# Mutating a minibinder against a COQ10 START domain protein

The target is a coenzyme Q-binding protein COQ10 START domain-containing protein from Pseudomonadota.

Target sequence: MREVTKSALVPYTPAQMYALVADIERYPQFVPWLDGARELERTQDFVVGCLEMRRAGLRERFTTRNTLTPPHEISLALVEGPFRTLEGRWRFDAIGDRGTRVSLWIRFEFSNAMLSLLLSRSFEKNCGELVDAFVARARAVYGRN

Starting binder: MTKETRKLMSKVFRGVDLYLRKNVNENSESDMKFVKKLAKAYDAFVDDLDAVGVTDAEPYSDD

Predicted complex (target, then binder):
């Protein structure tokens, strides 16, 4: 079982950061280890998305249900993939009237011992890079100031 | 590490991973000892790529 916790302070609103994270089909444009993303279903309350990740030749595909609670929270639950468990939560908490604390928590375990040995460290690294990727994306999309 | 070497190593790890998923016996101590050694080599390859700033965003291809 592995767990990732990351946060960053950004000069954008919770709604701005939420909008980036909710739009999963754009992830491959700026998340280096993702080369595929497709929404399978979307409602006002959730999105089901299939993601394809790659690092150093190894590839995994998995599907999550992302529960949408705008503008402050997106949670992730496993639908299908090589995991025994996969769950996560994004938070977008207002800091004063001009900024946001972006927080990500992910917990996971691969479904068998071979996958756990081979993939756990690289997946942990991938997850640990997410907040910084979204901070960089926010700067590109919203600019500074 | 050259781009060609990086691509070759990535193909090697992909091929071994696909083979092991179909053929490894998780109840075999010797199989799992081999998987552990392979995982260490893979992690070292990942670290080498990170150290030189190489991204994995490029599509994996036969070309």
């Amino acid at each position: 079982m592995r767990e990732v916790t990351k946060s960053a302070l950004v000069p954008y609103t919770p709604a701005q950061m939420y909008a980036l994270v909710a739009d999963i089909e754009r992830y491959p444009q700026f998340v280096p280890w993702l080369d595929g993303a497709r929404e399978l279903e979307r409602t006002q309350d959730f999105v089901v998305g299939c993601l394809e990740m790659r690092r150093a030749g190894l590839r995994e595909r998995f599907t999550t249900r992302n529960t949408l609670t705008p503008p402050h929270e997106i949670s992730l639950a496993l639908v299908e993939g090589p995991f025994r468990t996969l769950e996560g939560r994004w938070r977008f908490d207002a800091i004063g009237d001009r900024g946001t604390r972006v927080s990500l928590w992910i917990r996971f375990e691969f479904s068998n011992a071979m996958l756990s040995l081979l993939l756990s460290r690289s997946f942990e690294k991938n997850c640990g890079e997410l907040v910084d990727a979204f901070v960089a994306r926010a700067r590109a999309v919203y600019g500074r100031n | 590490m050259t781009k060609e070497t990086r691509k070759l190593m990535s193909k090697v790890f992909r091929g071994v991973d696909l083979y092991l998923r179909k053929n490894v016996n998780e109840n075999s101590e010797s199989d799992m000892k081999f998987v552990k050694k392979l995982a260490k080599a893979y992690d070292a390859f990942v670290d080498d790529l990170d150290a030189v700033g190489v991204t994995d965003a490029e599509p994996y291809s036969d070309d």

None of these binders has been made or assayed; all structures and binding effects are predictions.

## Design 1: S10Y

Ser10, in binder helix 1, grazes target Ala56 and Gly57. The S10Y variant is predicted to perform far worse than its parent, the starting binder, and is discarded. It cannot be placed reliably on the target, perhaps because a ring is too bulky beside this loop.

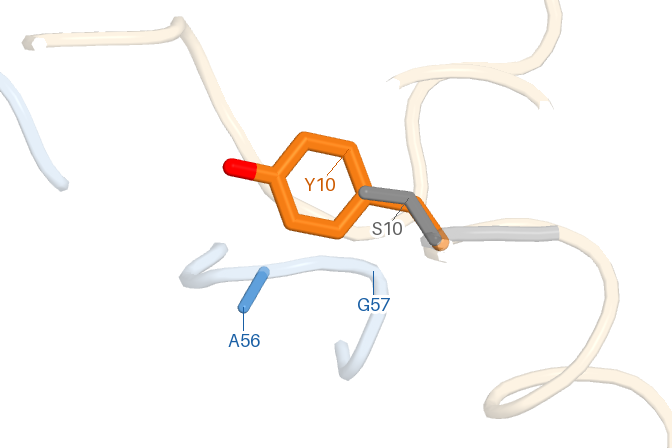
S10Y laid onto the parent's pose, with the old side chain gray, the new one orange, and target Ala56 and Gly57 blue. Throughout, dashed lines are the polar contacts of just the one model drawn; only those that persist from model to model count as bonds in the text.

## Design 2: V24F

Val24, in the binder loop after helix 1, rests against target Met114. Predicted affinity for V24F is improved, making this the new parent. Phe24 meets the same methionine and probably covers it more fully, although binder Glu26 loses contacts with target Asn112 and Ala113.

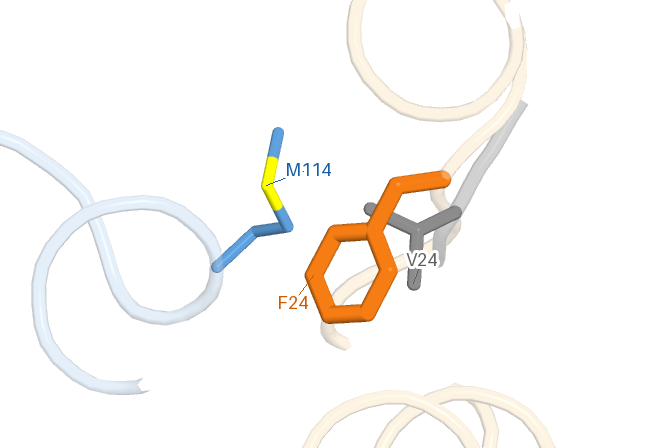
V24F beside target Met114.

## Design 3: D17Y and Y60E

Binder Asp17, in helix 1, lies against target Leu58 and Leu118; binder Tyr60, in helix 3, has no persistent partner. In the double mutant, modelled binding is greatly enhanced, and both mutations carry forward.

Tyr17 keeps both leucine contacts, adds target Met114, Leu115 and Leu119, and hydrogen-bonds to target Glu60. The binder's own Glu60 makes no lasting contact. Replacing a charge with a ring in a hydrophobic patch plausibly explains the gain, but neither mutation is tested alone.

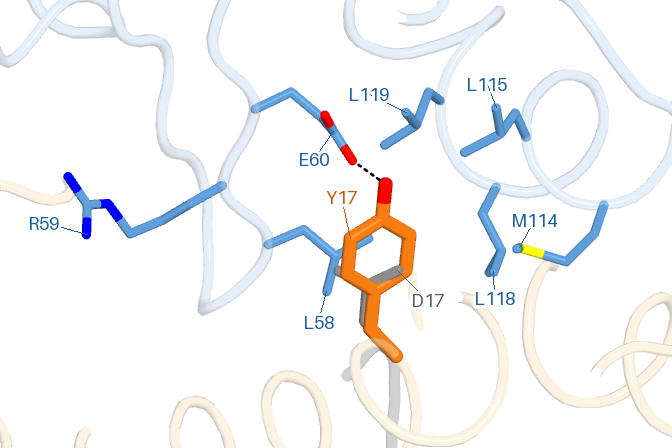
D17Y among target Leu58, Glu60, Met114, Leu115, Leu118 and Leu119.

## Design 4: R14P

Arg14, in binder helix 1, touches target Gly57. R14P is predicted to be a severe impairment and is dropped. Pro14 still touches Gly57, but binder Leu49 and Val54 lose contacts with target Arg55. Proline lacks the amide hydrogen that a helix needs and probably distorts this one.

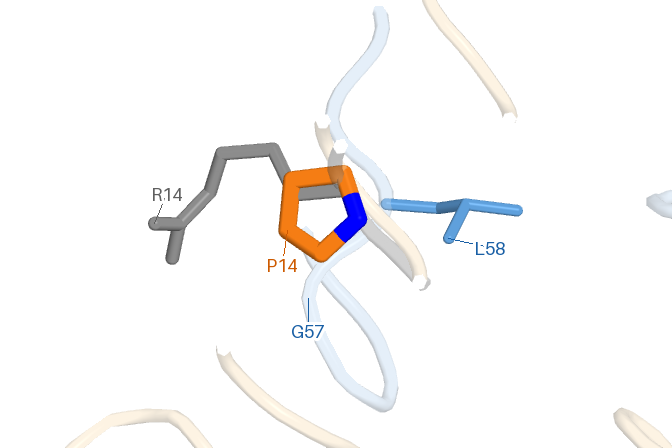
R14P near target Gly57 and Leu58.

## Design 5: D50S

Asp50, in binder helix 2, forms salt bridges with target Arg55 and Lys125. Carrying D50S, the binder is expected to bind worse than the parent, which stays. Ser50 only brushes Lys125. Losing both charge pairs apparently outweighs a new one between binder Glu58 and target Arg54.

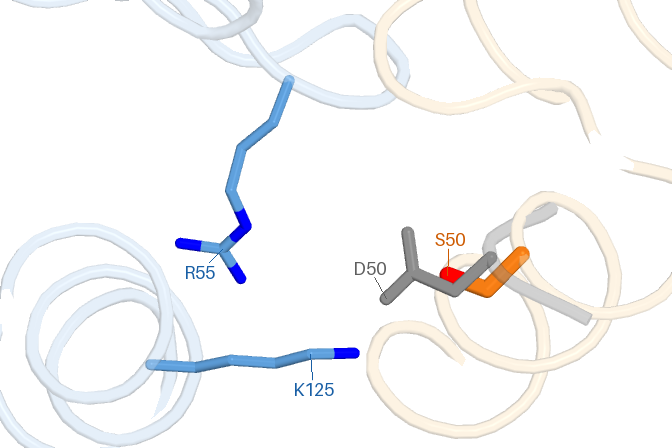
D50S with target Arg55 and Lys125.

## Design 6: P59L

Pro59, in binder helix 3, makes no consistent target contact. The P59L variant is computed to outperform the parent and replaces it.

Leu59 merely skims target Ala56, so the benefit may be indirect, perhaps from a less constrained backbone. Binder Ser10 gains a hydrogen bond to the target Gly57 backbone and binder Tyr42 regains target Leu118, although some contacts disappear, including binder Asp50's bridge to target Lys125.

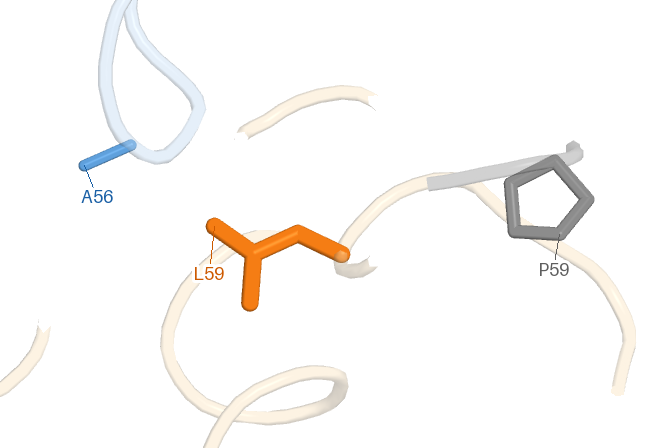
P59L near target Ala56, with the old binder laid onto the new pose.

## Design 7: F45M and E60W

Binder Phe45, in helix 2, sits against target Ala56. Binder Glu60 now pairs with target Arg54 and Arg59, near the target's like-charged Asp35. Predicted affinity for the double mutant is compromised, so neither mutation is kept.

Met45 scarcely reaches Ala56, and Trp60 leans on Arg54 without either salt bridge. Either loss could be responsible.

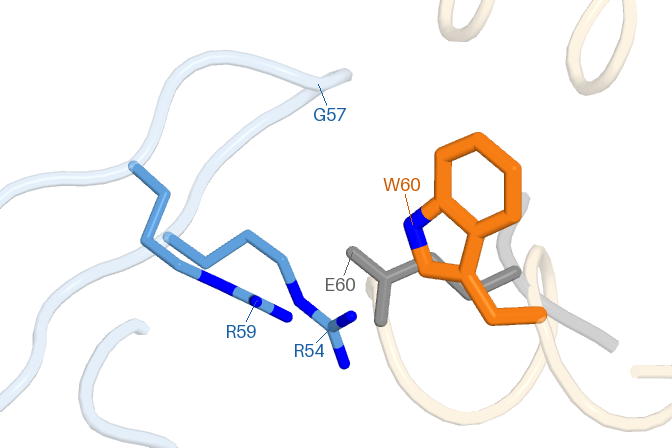
E60W with target Arg54, Gly57 and Arg59.

## Design 8: Y42W

Tyr42, in binder helix 2, contacts target Ala56, Leu58 and Leu118 and hydrogen-bonds to the target Arg55 backbone. In mutant Y42W, modelled binding is preserved, and the parent stands. Trp42 trades Leu118 for target Ser122 and bonds to the Ala56 backbone instead, apparently an even exchange.

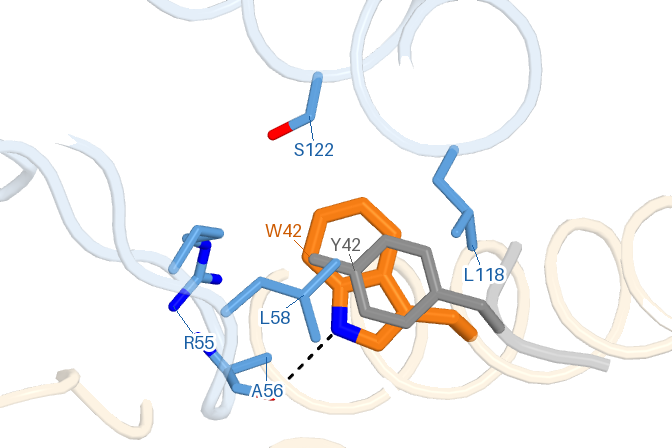
Y42W among target Arg55, Ala56, Leu58, Leu118 and Ser122.

## Design 9: K36Y

Lys36, in binder helix 2, just reaches target Leu117. K36Y is predicted to be a wash and is not adopted. Tyr36 touches Leu117 just as lightly, suggesting that the ring buries little extra surface.

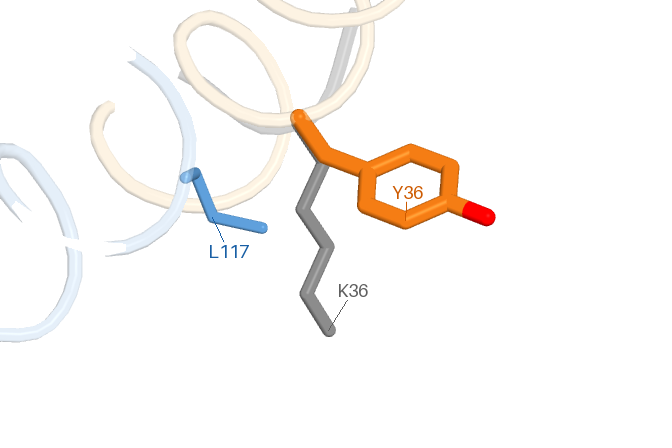
K36Y beside target Leu117.

## Design 10: G15H and D43H

Binder Gly15, in helix 1, has no regular partner, while binder Asp43, in helix 2, forms a salt bridge with target Arg121. Carrying both histidines, the binder is expected to bind like the parent, which is retained.

His15 remains unengaged. His43 stays against Arg121, and hydrogen bonds with that residue and the target Leu117 backbone may offset the lost bridge.

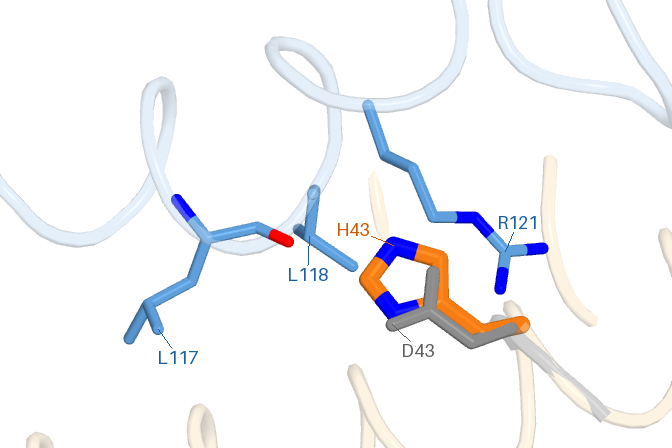
D43H with target Leu117, Leu118 and Arg121.

## Design 11: L49P

Leu49, in binder helix 2, nestles against target Arg55 and Ala56. The L49P variant is predicted to perform far worse than the parent and is rejected. Pro49 holds neither contact, and binder Tyr17, Arg21 and Tyr42 each lose a target leucine. Such scattered losses suggest a distorted helix.

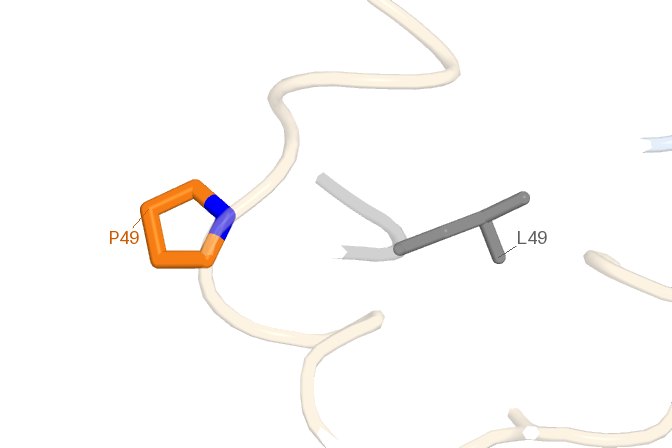
L49P, with the old binder laid onto the new pose.

## Design 12: E60D

Binder Glu60 bridges target Arg54 and Arg59 from helix 3. Computed affinity for E60D is essentially unaltered, and glutamate stays. Asp60 keeps both bridges and no longer approaches target Asp35, so charge seems to matter more here than length.

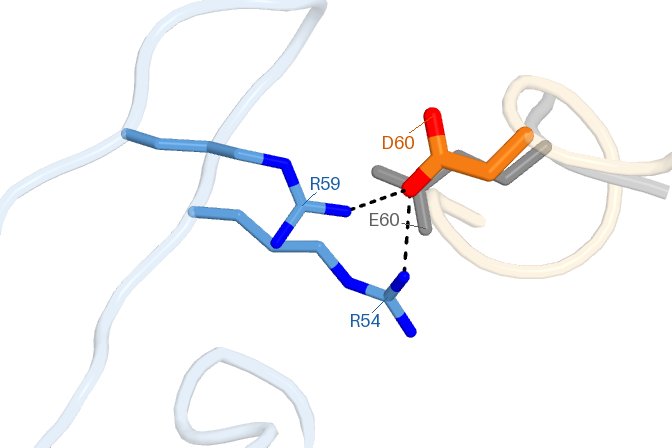
E60D with target Arg54 and Arg59.

## Design 13: R14S

Binder Arg14 now touches both target Gly57 and the target's like-charged Arg59. In mutant R14S, predicted binding is maintained, leaving the parent in place. Ser14 hydrogen-bonds to the Gly57 backbone. Arginine thus appears dispensable, which supports a backbone explanation for R14P.

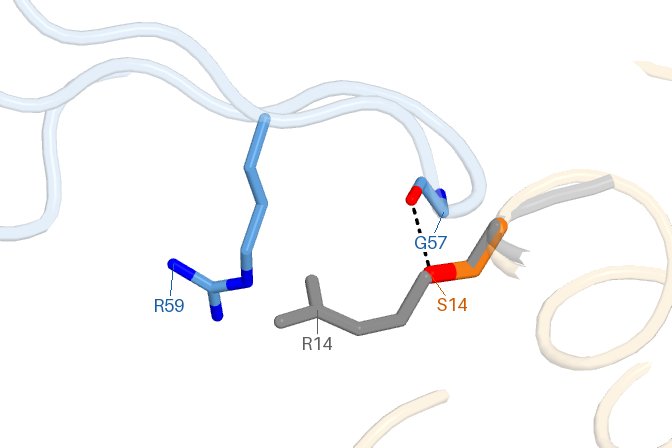
R14S near target Gly57 and Arg59.

## Design 14: F24M and K36L

The binder's loop residue Phe24 covers target Met114, and its Lys36 grazes target Leu117. Together the mutations are predicted to make little difference, and neither carries forward. Met24 keeps the Met114 contact and Leu36 settles against Leu117, while binder Met32 loses target Ala113. The mutations may each be neutral or may cancel.

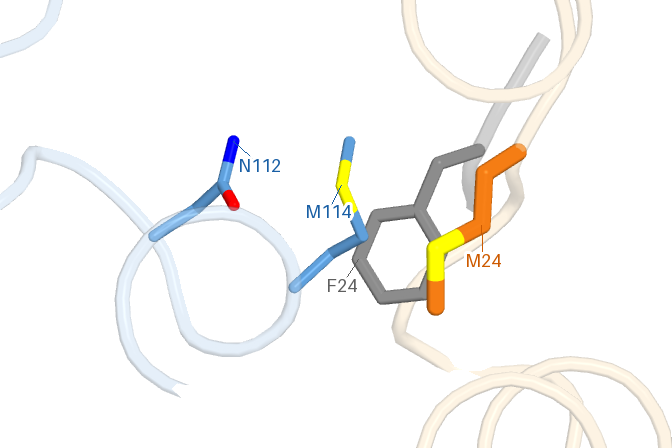
F24M beside target Asn112 and Met114.

## Design 15: S10A

Binder Ser10 now hydrogen-bonds to the target Gly57 backbone. Carrying S10A, the binder is modelled to bind like the parent, so serine remains. Ala10 lightly touches target Ala56 and Gly57. Taken with S10Y, this suggests that small size matters more than the hydrogen bond.

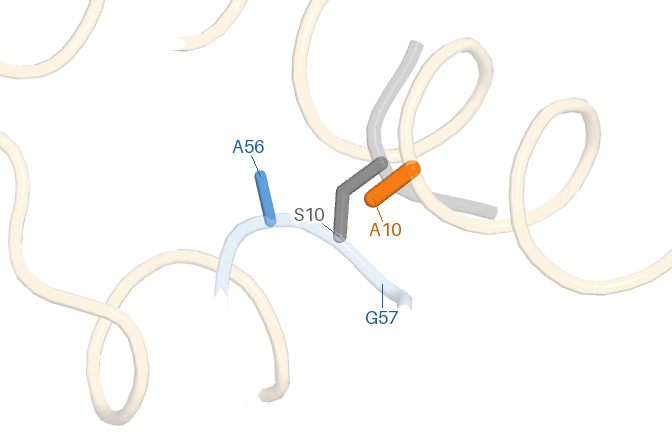
S10A beside target Ala56 and Gly57.

## Design 16: Y17I and L49Q

Binder Tyr17 spans the target's hydrophobic patch and bonds to target Glu60; binder Leu49 lies against target Arg55 and Ala56. The double variant is predicted to perform far worse than the parent and is set aside.

Ile17 retains only target Leu58 and Leu118, and Gln49 hardly meets Ala56. Both sites lose packing, and their contributions cannot be separated.

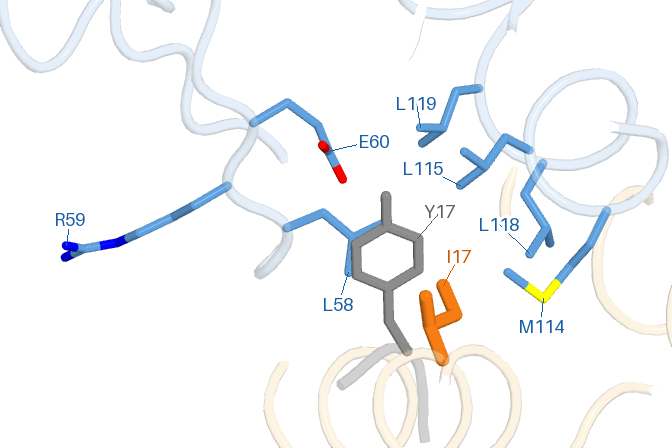
Y17I among target Leu58, Glu60, Met114, Leu115, Leu118 and Leu119.

## D17Y, V24F, P59L and Y60E together

Design 6 ranks best overall, with a confidently modelled interface and far better predicted binding than the start.

Final binder: MTKETRKLMSKVFRGVYLYLRKNFNENSESDMKFVKKLAKAYDAFVDDLDAVGVTDAELESDD

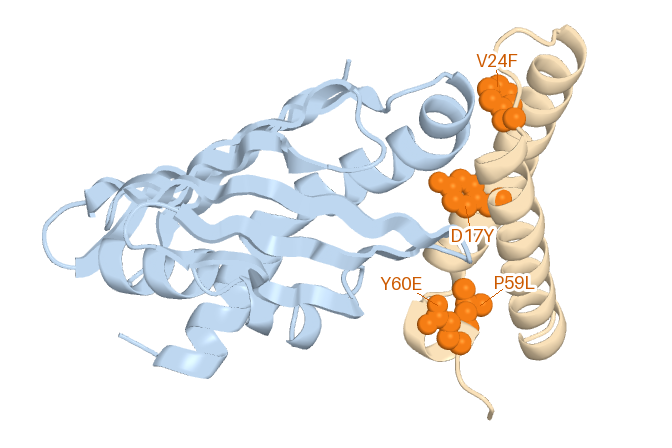
The final complex, with the target pale blue, the binder pale orange and side chains that differ from the start as orange spheres.

## What the predictions favor

The predictions favor covering the target's hydrophobic patch, formed by Leu58 and the helical stretch from Met114 to Leu119. On the binder, that means tyrosine at 17, which also reaches target Glu60, a large hydrophobic residue at 24, and tyrosine or tryptophan at 42. Binder Phe45 and Leu49 supply nonpolar packing around target Ala56, and leucine is preferred to proline at 59.

The target's arginines appear to suit acidic partners: binder Asp50 for Arg55, and either acid at binder position 60 for Arg54 and Arg59. Binder positions 15, 36 and 43 tolerate the substitutions tried. The predictions argue against bulk at binder position 10, removing the charge at 50, and proline at helical positions 14 and 49.